A minibinder against a bacterial molybdenum cofactor carrier

The target is a bacterial molybdenum cofactor carrier.

Target sequence: MLSNLKLVSGGQTGVDRAALDFALKHGIPAGGWCPKGRLAEDGVIDEKYPLKETSSSSVDQRTEWNIRDSDGTLVITFEDEEKKPTDGTVLTVELAKKYNKPLFVINLAKGNIDVNGFKSWIKKNQIKTLNVAGPRESFMPGCVYKRAYQCLAILFAQYKE

Starting binder sequence: SEEEKEKALEFMRKLAEKYGIELTEEEFEKIYELFENPEFDEIDKDAFRQLFKAMKKQQEANQ

Predicted starting complex, target first:
């Protein structure tokens, strides 16, 4: 089940930050790689986030290392006819293929979140360290973080019988 | 705020009724606490709709 997961991200605004905040608030182990210098769109990443710095300031390097050092990647995206995949999303897909790592995509522009598919994917691939990827906040200001946080809440919700 | 919390709980009670899902008040509260910044806007409402749809699908899969 999801109780043994560790969540990692790159520490950027938007999806990355939502994953770290969700993990910290709910007692889920958190981690990941951030660029050397800990820089994100909103400034220096707060030390409360348990991130390690890569060897360079390249955002591509930290993206690669988070995929390499995780068991699989959840991509949260907002794609429709007007909004195409970001360069970071394209890179994430390419790197998951390079490292032969499982990938699960949730597109919040389409309105349905496949919770059972996600849980089955976690179990089938024996994922323990989950990398969470997606756009930064400037992609949809005021929306990316909140929608990503709520998506994680929906995926991790446990209905008790 | 407490007013926004009560609006969210009432919205969830209506969703639970709509989908035939039985939850205790404690379970509604736990769901509410899982979500951050419960300003009870259209984004929050959509998140609750998605959650209760997922619960309904899980209930059907268990039968």

All structures and binding outcomes described here are computed, and none is measured.

1. The binder replacements A47Q and K53P are predicted to destabilize the complex severely relative to the template, meaning the best design so far, here the starting binder. Both lie in helix 3, where A47 rests against target Q150 and K53 grazes target N112. The variant cannot be placed reliably. Proline disrupts helical backbone hydrogen bonding and is a plausible cause, although the larger glutamine may contribute.

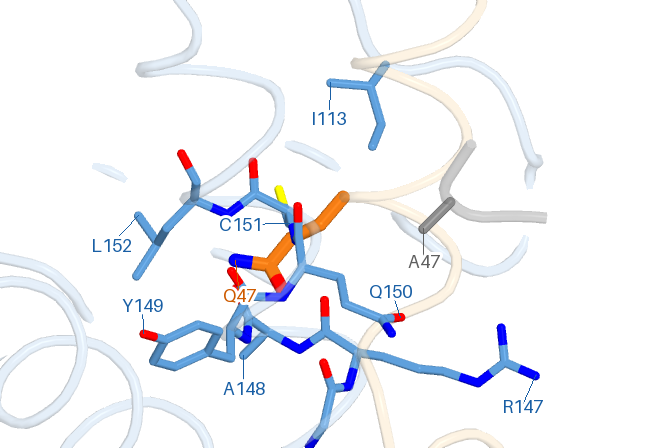
A47Q near target K146 through L152, with the variant laid onto the template's pose; the old side chain is gray, the new one orange and the target's residues blue. Dashes in these pictures mark polar contacts in a single prediction; the description keeps to bonds found in a majority of the models.

2. With F35L and A47Y, the binder underperforms in silico by a wide margin. In the template, F35 of helix 2 covers target Q150, A153 and I154. Leucine offers less surface to this largely nonpolar patch, while tyrosine adds a bulky ring where A47 meets Q150. Either could spoil the fit, but the variant's binding geometry is too uncertain to tell.

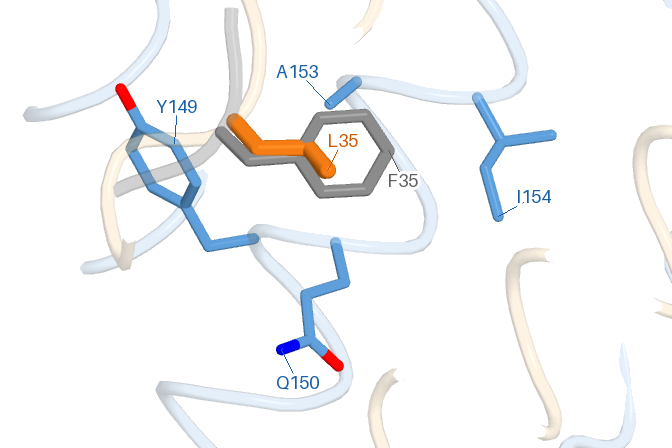
F35L beside target Y149, Q150, A153 and I154.

3. A variant carrying I21Y and D41W falls far short of the template in silico. Both are loop positions. I21 has no lasting contact with the target, whereas D41 forms a salt bridge with target K146, which tryptophan cannot supply. No dependable binding mode emerges, so the lost charge cannot be separated from the effects of two new aromatic rings.

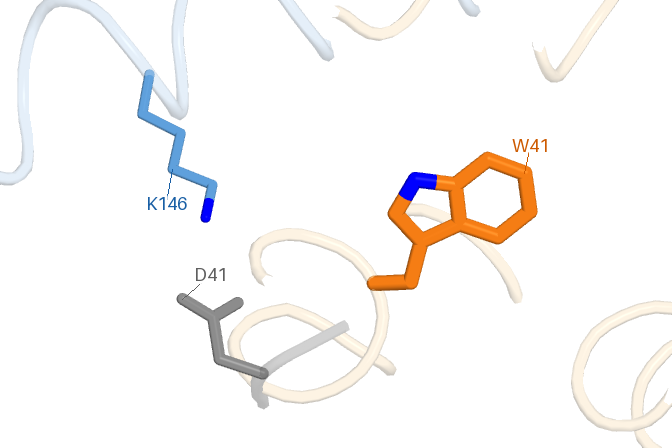
D41W near target K146, with the variant laid onto the template's pose.

4. L23W together with D46Q is predicted to destabilize the complex. The binder's loop residue L23 lies against target Y159, and D46 in helix 3 brushes target R147. Tryptophan may be too large for the first site, and glutamine removes a negative charge near the arginine. Both explanations are tentative, since the variant's placement is unresolved.

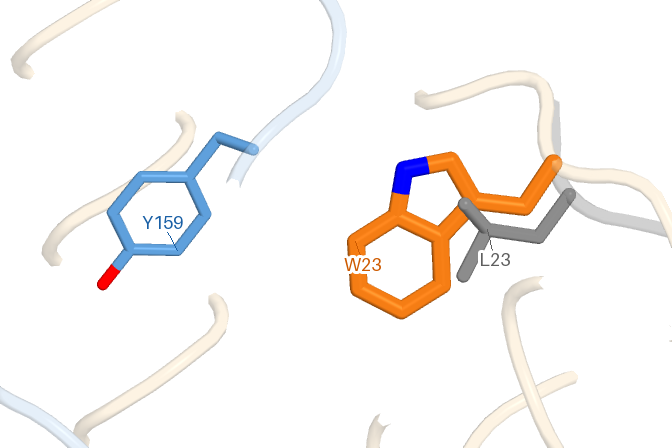
L23W beside target Y159.

5. The helix 2 replacements E27S and L34F lead to a large predicted destabilization. E27 only skims target K160, but L34 nestles among target F22, H26, A153 and A157, with a backbone hydrogen bond to H26. The variant finds no credible docking arrangement. A site that accommodates leucine may lack room for a rigid ring, though L34F is not tested alone.

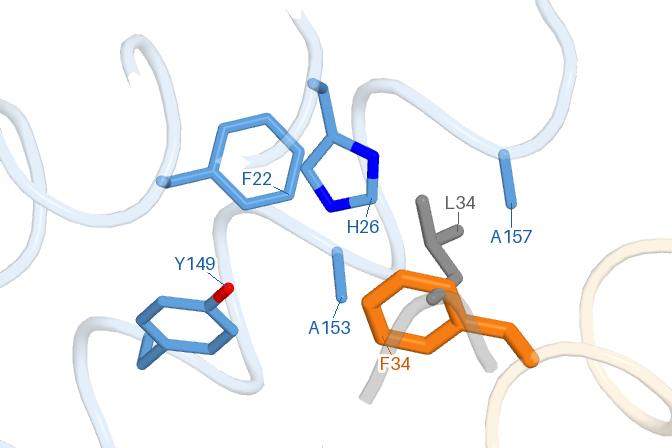
L34F among target F22, H26, Y149, A153 and A157.

6. Combining F35Y and A47T makes the binder underperform heavily in silico. Both template residues touch target Q150, and F35 also reaches A153 and I154. Each replacement brings in a hydroxyl group, and threonine's branched side chain suits a helix less well than alanine. With no trustworthy model of the bound variant, the loss cannot be assigned to either.

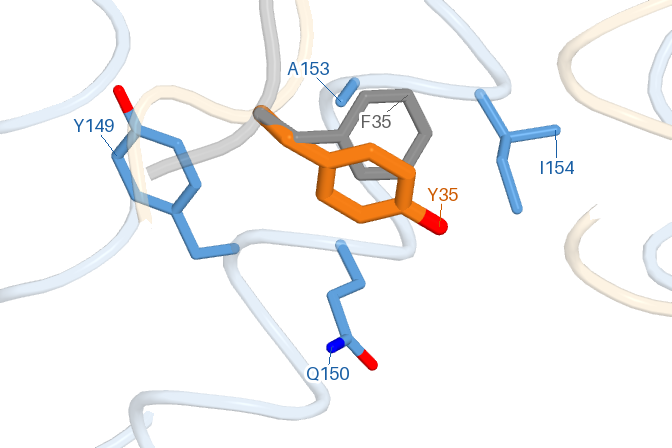
F35Y beside target Y149, Q150, A153 and I154.

7. The variant with E4K and N37H outperforms the template in silico by a wide margin. Position 4, in helix 1, stays clear of the target. In the loop, N37 has no persistent contact, but H37 lies against target Y145 and Y149 and hydrogen-bonds to Y145, as suits a ring that is both aromatic and polar.

Nearby, binder F40 settles against target Y145 and K146, and the backbone of binder E36 bonds to target K25. E36 leaves Y149, while binder D41 and I43 release K146, so the D41 salt bridge appears dispensable in this arrangement. The reorganized loop is the likely source of the gain, although E4K may contribute. Both replacements enter the template.

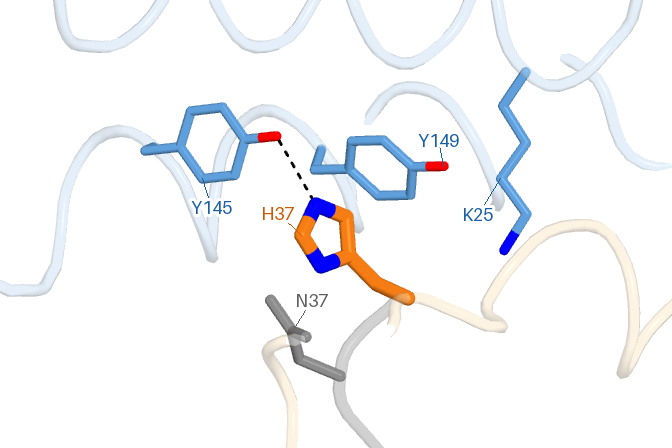
N37H with target K25, Y145 and Y149.

8. Adding E36Y and K53Y is predicted to stabilize the complex further. Loop position 36 keeps its hydrogen bond to target K25, which uses the binder's backbone and needs no particular side chain. In helix 3, Y53 lays a broad ring against target N112, which lysine only grazes. Binder D44 also gains a backbone hydrogen bond with target Q150, and binder L51 reaches target Y159. These added contacts may account for the gain, and both tyrosines are carried forward.

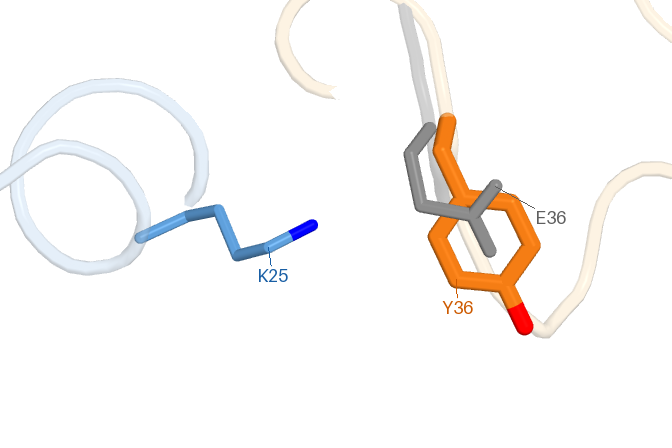
E36Y beside target K25.

9. I21V paired with Q50L underperforms in silico. Position 21 remains away from the target. Q50, in helix 3, touches target N112 and hydrogen-bonds to the backbone of I113; leucine cannot make that bond and contacts target I154 instead. Binder Q58 gains a hydrogen bond to Y159, but the L51 contact with Y159 and the D44 backbone bond with Q150 disappear. The result suggests that this target loop prefers a polar partner.

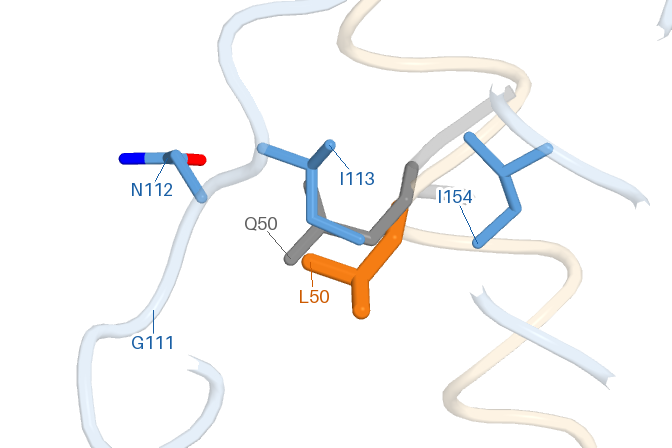
Q50L with target G111, N112, I113 and I154.

10. A strong destabilization is predicted for F48Y with M55L, both in helix 3. The flexible M55 reaches target Y159, but the shorter, branched leucine does not do so consistently here. Binder L51 also loses Y159, and the D44 backbone bond lapses. Neither residue at position 48 engages the target, so any effect of its new hydroxyl is probably indirect, perhaps through the binder's own packing.

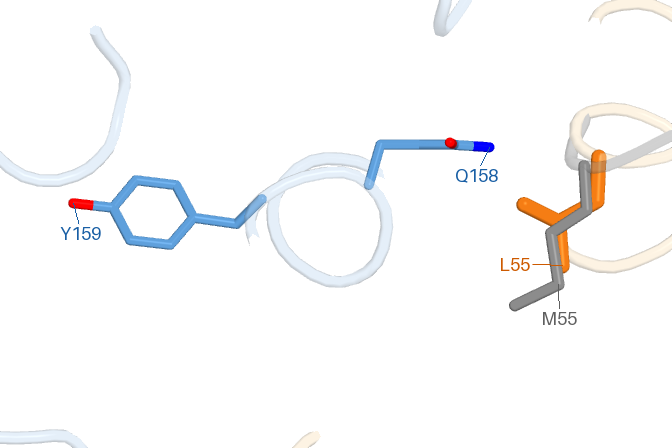
M55L near target Q158 and Y159.

11. When the loop receives H37V and E42V, the binder underperforms markedly in silico. Valine at 37 still touches target Y149 but gives up both the hydrogen bond and the ring contact with Y145. Binder F40 loses Y149, and D44 its backbone bond. Position 42 only brushes target K146 before and after, which points to the missing histidine as the likelier cause.

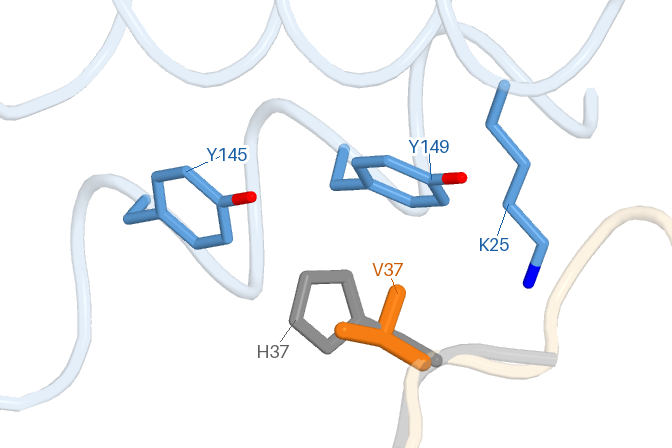
H37V with target K25, Y145 and Y149.

12. Q50L and M55L together are predicted to destabilize the complex. L50 again trades the target's N112 and I113 for I154, and the L51 contact with Y159 and the D44 backbone bond again vanish. This time L55 does reach Y159. The penalty is milder than in variant 10, hinting that F48Y contributes there, while the repeated loss with Q50L supports a role for the hydrogen bond to I113.

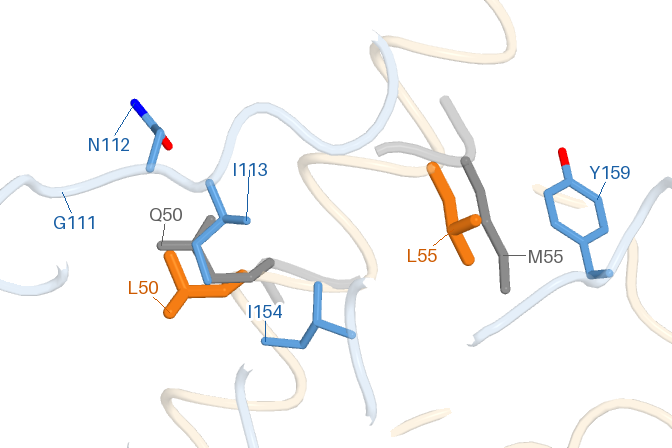
Q50L and M55L with target G111, N112, I113, I154 and Y159.

13. The pair E33K and A54V greatly underperforms the template in silico. Position 33, in helix 2, stays at the fringe of target K25 and H26, though its charge is reversed. V54 in helix 3 meets target V115, as alanine does, yet binder Q50 loses its bond to I113, Y53 leaves N112, and D44 loses its backbone bond. A new hydrogen bond from binder Q58 to target N116 does not compensate. Valine's bulk may shift the helix, and lysine beside K25 may add repulsion.

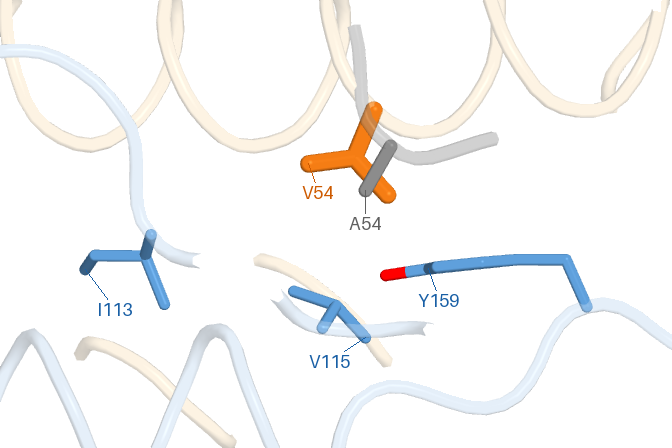
A54V with target I113, V115 and Y159.

14. With I43V and A47N, the variant performs about level with the template in silico. Loop position 43 loses a marginal contact with target Q150. N47 hydrogen-bonds to Q150 and also touches target I154, and the backbone of binder A54 bonds to target N116. These gains may offset the loss of the D44 backbone bond and the Y53 contact with N112. Position 47 can evidently accommodate more than alanine, but the template is kept.

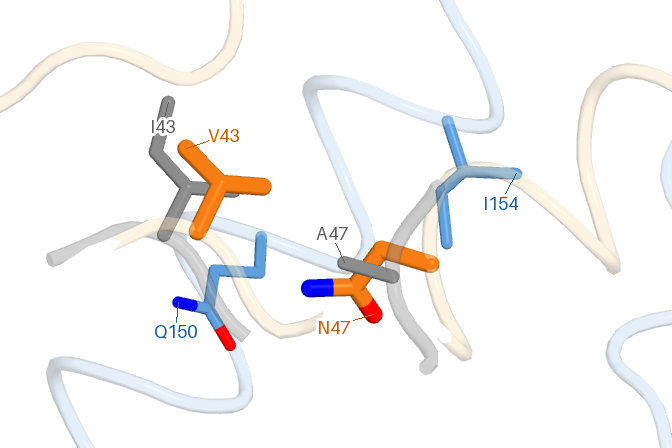
A47N and I43V with target Q150 and I154.

15. D44E combined with N62M is predicted to destabilize the complex substantially. The binder's loop residue D44 forms a salt bridge with target K146 and hydrogen bonds with Q150. Glutamate has the same charge but is longer, and it merely skims Q150. Near the end of helix 3, methionine loses the contact and hydrogen bond that N62 makes with target E161.

Binder H37 also leaves Y145, and Y36 shifts from K25 to Y145 and K146, while F35 picks up Q150. Polar geometry seems to matter, but the share of each replacement is unknown.

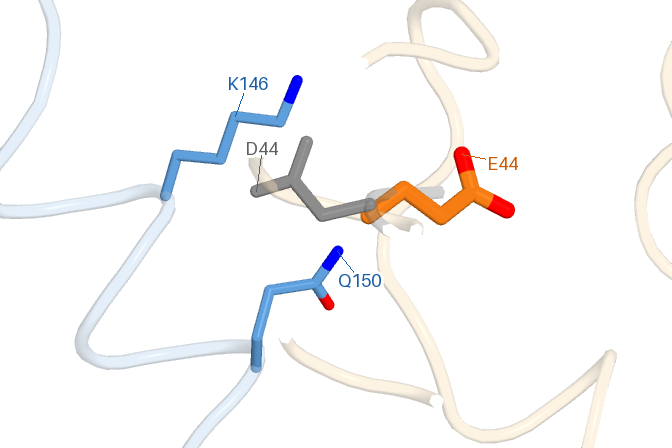
D44E with target K146 and Q150.

16. The variant bearing F35M and A47T underperforms sharply in silico. M35 keeps phenylalanine's contacts with target A153 and I154, and T47 adds a hydrogen bond to Q150 and a contact with I154. The D44 backbone bond and the L51 contact with Y159 are lost, but the contacts explain the size of the drop poorly. A47T also occurs in variant 6, which casts suspicion on threonine without isolating it.

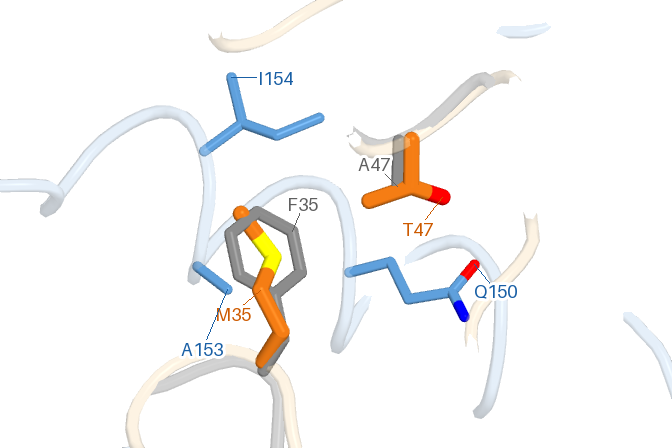
F35M and A47T with target Q150, A153 and I154.

17. For F40E with Q58S, the predicted result is a much less stable complex. The binder's loop residue F40 spans target Y145, K146 and Y149, whereas glutamate retains only K146, without forming a salt bridge. In helix 3, serine scarcely reaches the target's N116, Y159 and E161, all of which Q58 contacts. The D44 backbone bond goes too. Reduced coverage at both sites probably underlies the loss.

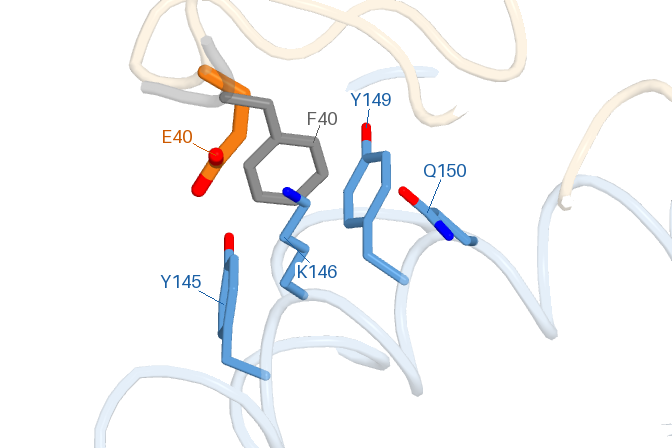
F40E with target Y145, K146, Y149 and Q150.

18. E33Q and Q58Y leave the predicted stability essentially unchanged. Q33 remains peripheral, just brushing target H26. Y58 preserves glutamine's contacts with target N116, Y159 and E161 and extends to K160, while the backbone of binder A54 bonds to N116. Taken with variant 17, this suggests that reach matters more than an amide group at position 58. Neither replacement is adopted.

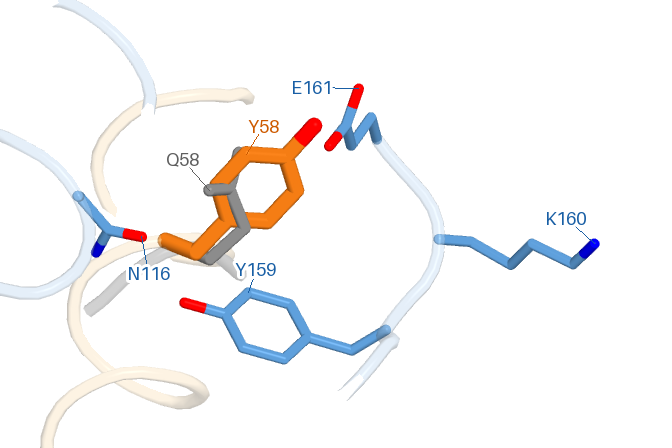
Q58Y with target N116, Y159, K160 and E161.

19. A binder with F35Y and Q50S roughly matches the template in silico. Y35 hydrogen-bonds to target Q150 and keeps A153 but loses I154. S50 preserves the bond to the target's I113 backbone and adds one to N112, consistent with a preference for polarity here. Binder A47 moves from Q150 to I154, F40 gains Q150, and Y53 leaves N112. D44 gains a salt bridge with target R147 and loses its backbone bond. Tyrosine at 35 is thus tolerated in this setting, unlike that of variant 6, and the template stands.

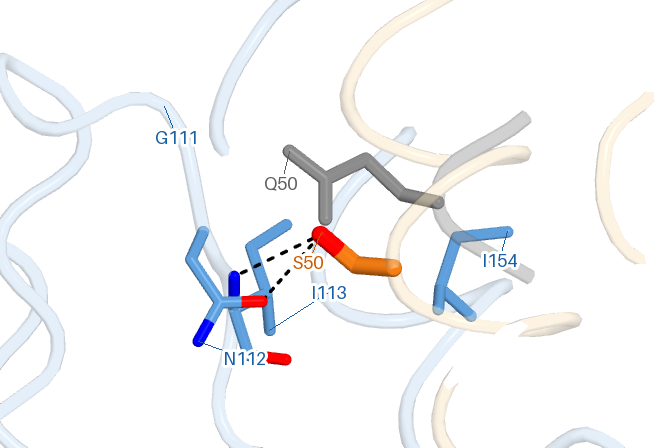
Q50S with target G111, N112, I113 and I154.

The best design overall is variant 8, which carries E4K, E36Y, N37H and K53Y and far outperforms the starting binder in silico, with a confidently modelled interface.

Final binder sequence: SEEKKEKALEFMRKLAEKYGIELTEEEFEKIYELFYHPEFDEIDKDAFRQLFYAMKKQQEANQ

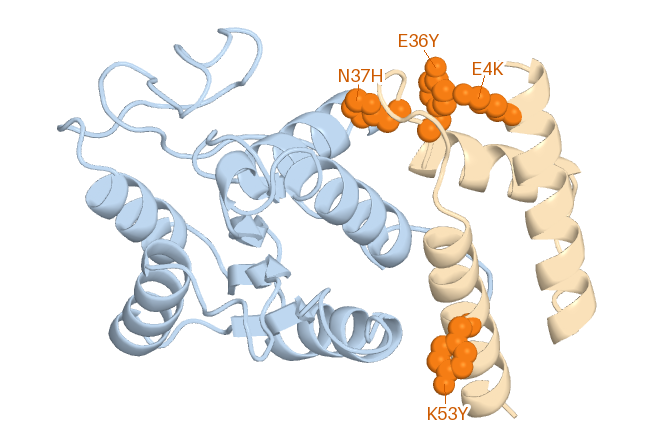
The whole final complex, with the target pale blue, the binder pale orange and the side chains that differ from the start as orange spheres.

The predictions favor a binder with a nonpolar center: leucine at 34 among target F22, H26, A153 and A157, and an aromatic ring at 35 over A153. In the adjoining loop they favor histidine at 37 and phenylalanine at 40 against target Y145 and Y149, with a short aspartate at 44 serving K146 and Q150.

Along helix 3, the preferred pattern is alanine or asparagine at 47 and a hydrogen-bond donor, glutamine or serine, at 50 for the target's I113 backbone. Tyrosine at 53 can cover target N112, a small alanine at 54 faces V115, and L51 and M55 meet Y159. A large side chain at 58 and asparagine at 62 extend the interface to target E161.

The predictions argue against proline within helix 3, threonine at 47, leucine at 50 or 55, added bulk at 34 or 54, a longer acid at 44, and removal of the rings at 35, 37 or 40. Because every variant carries two replacements, these preferences for individual positions remain inferences.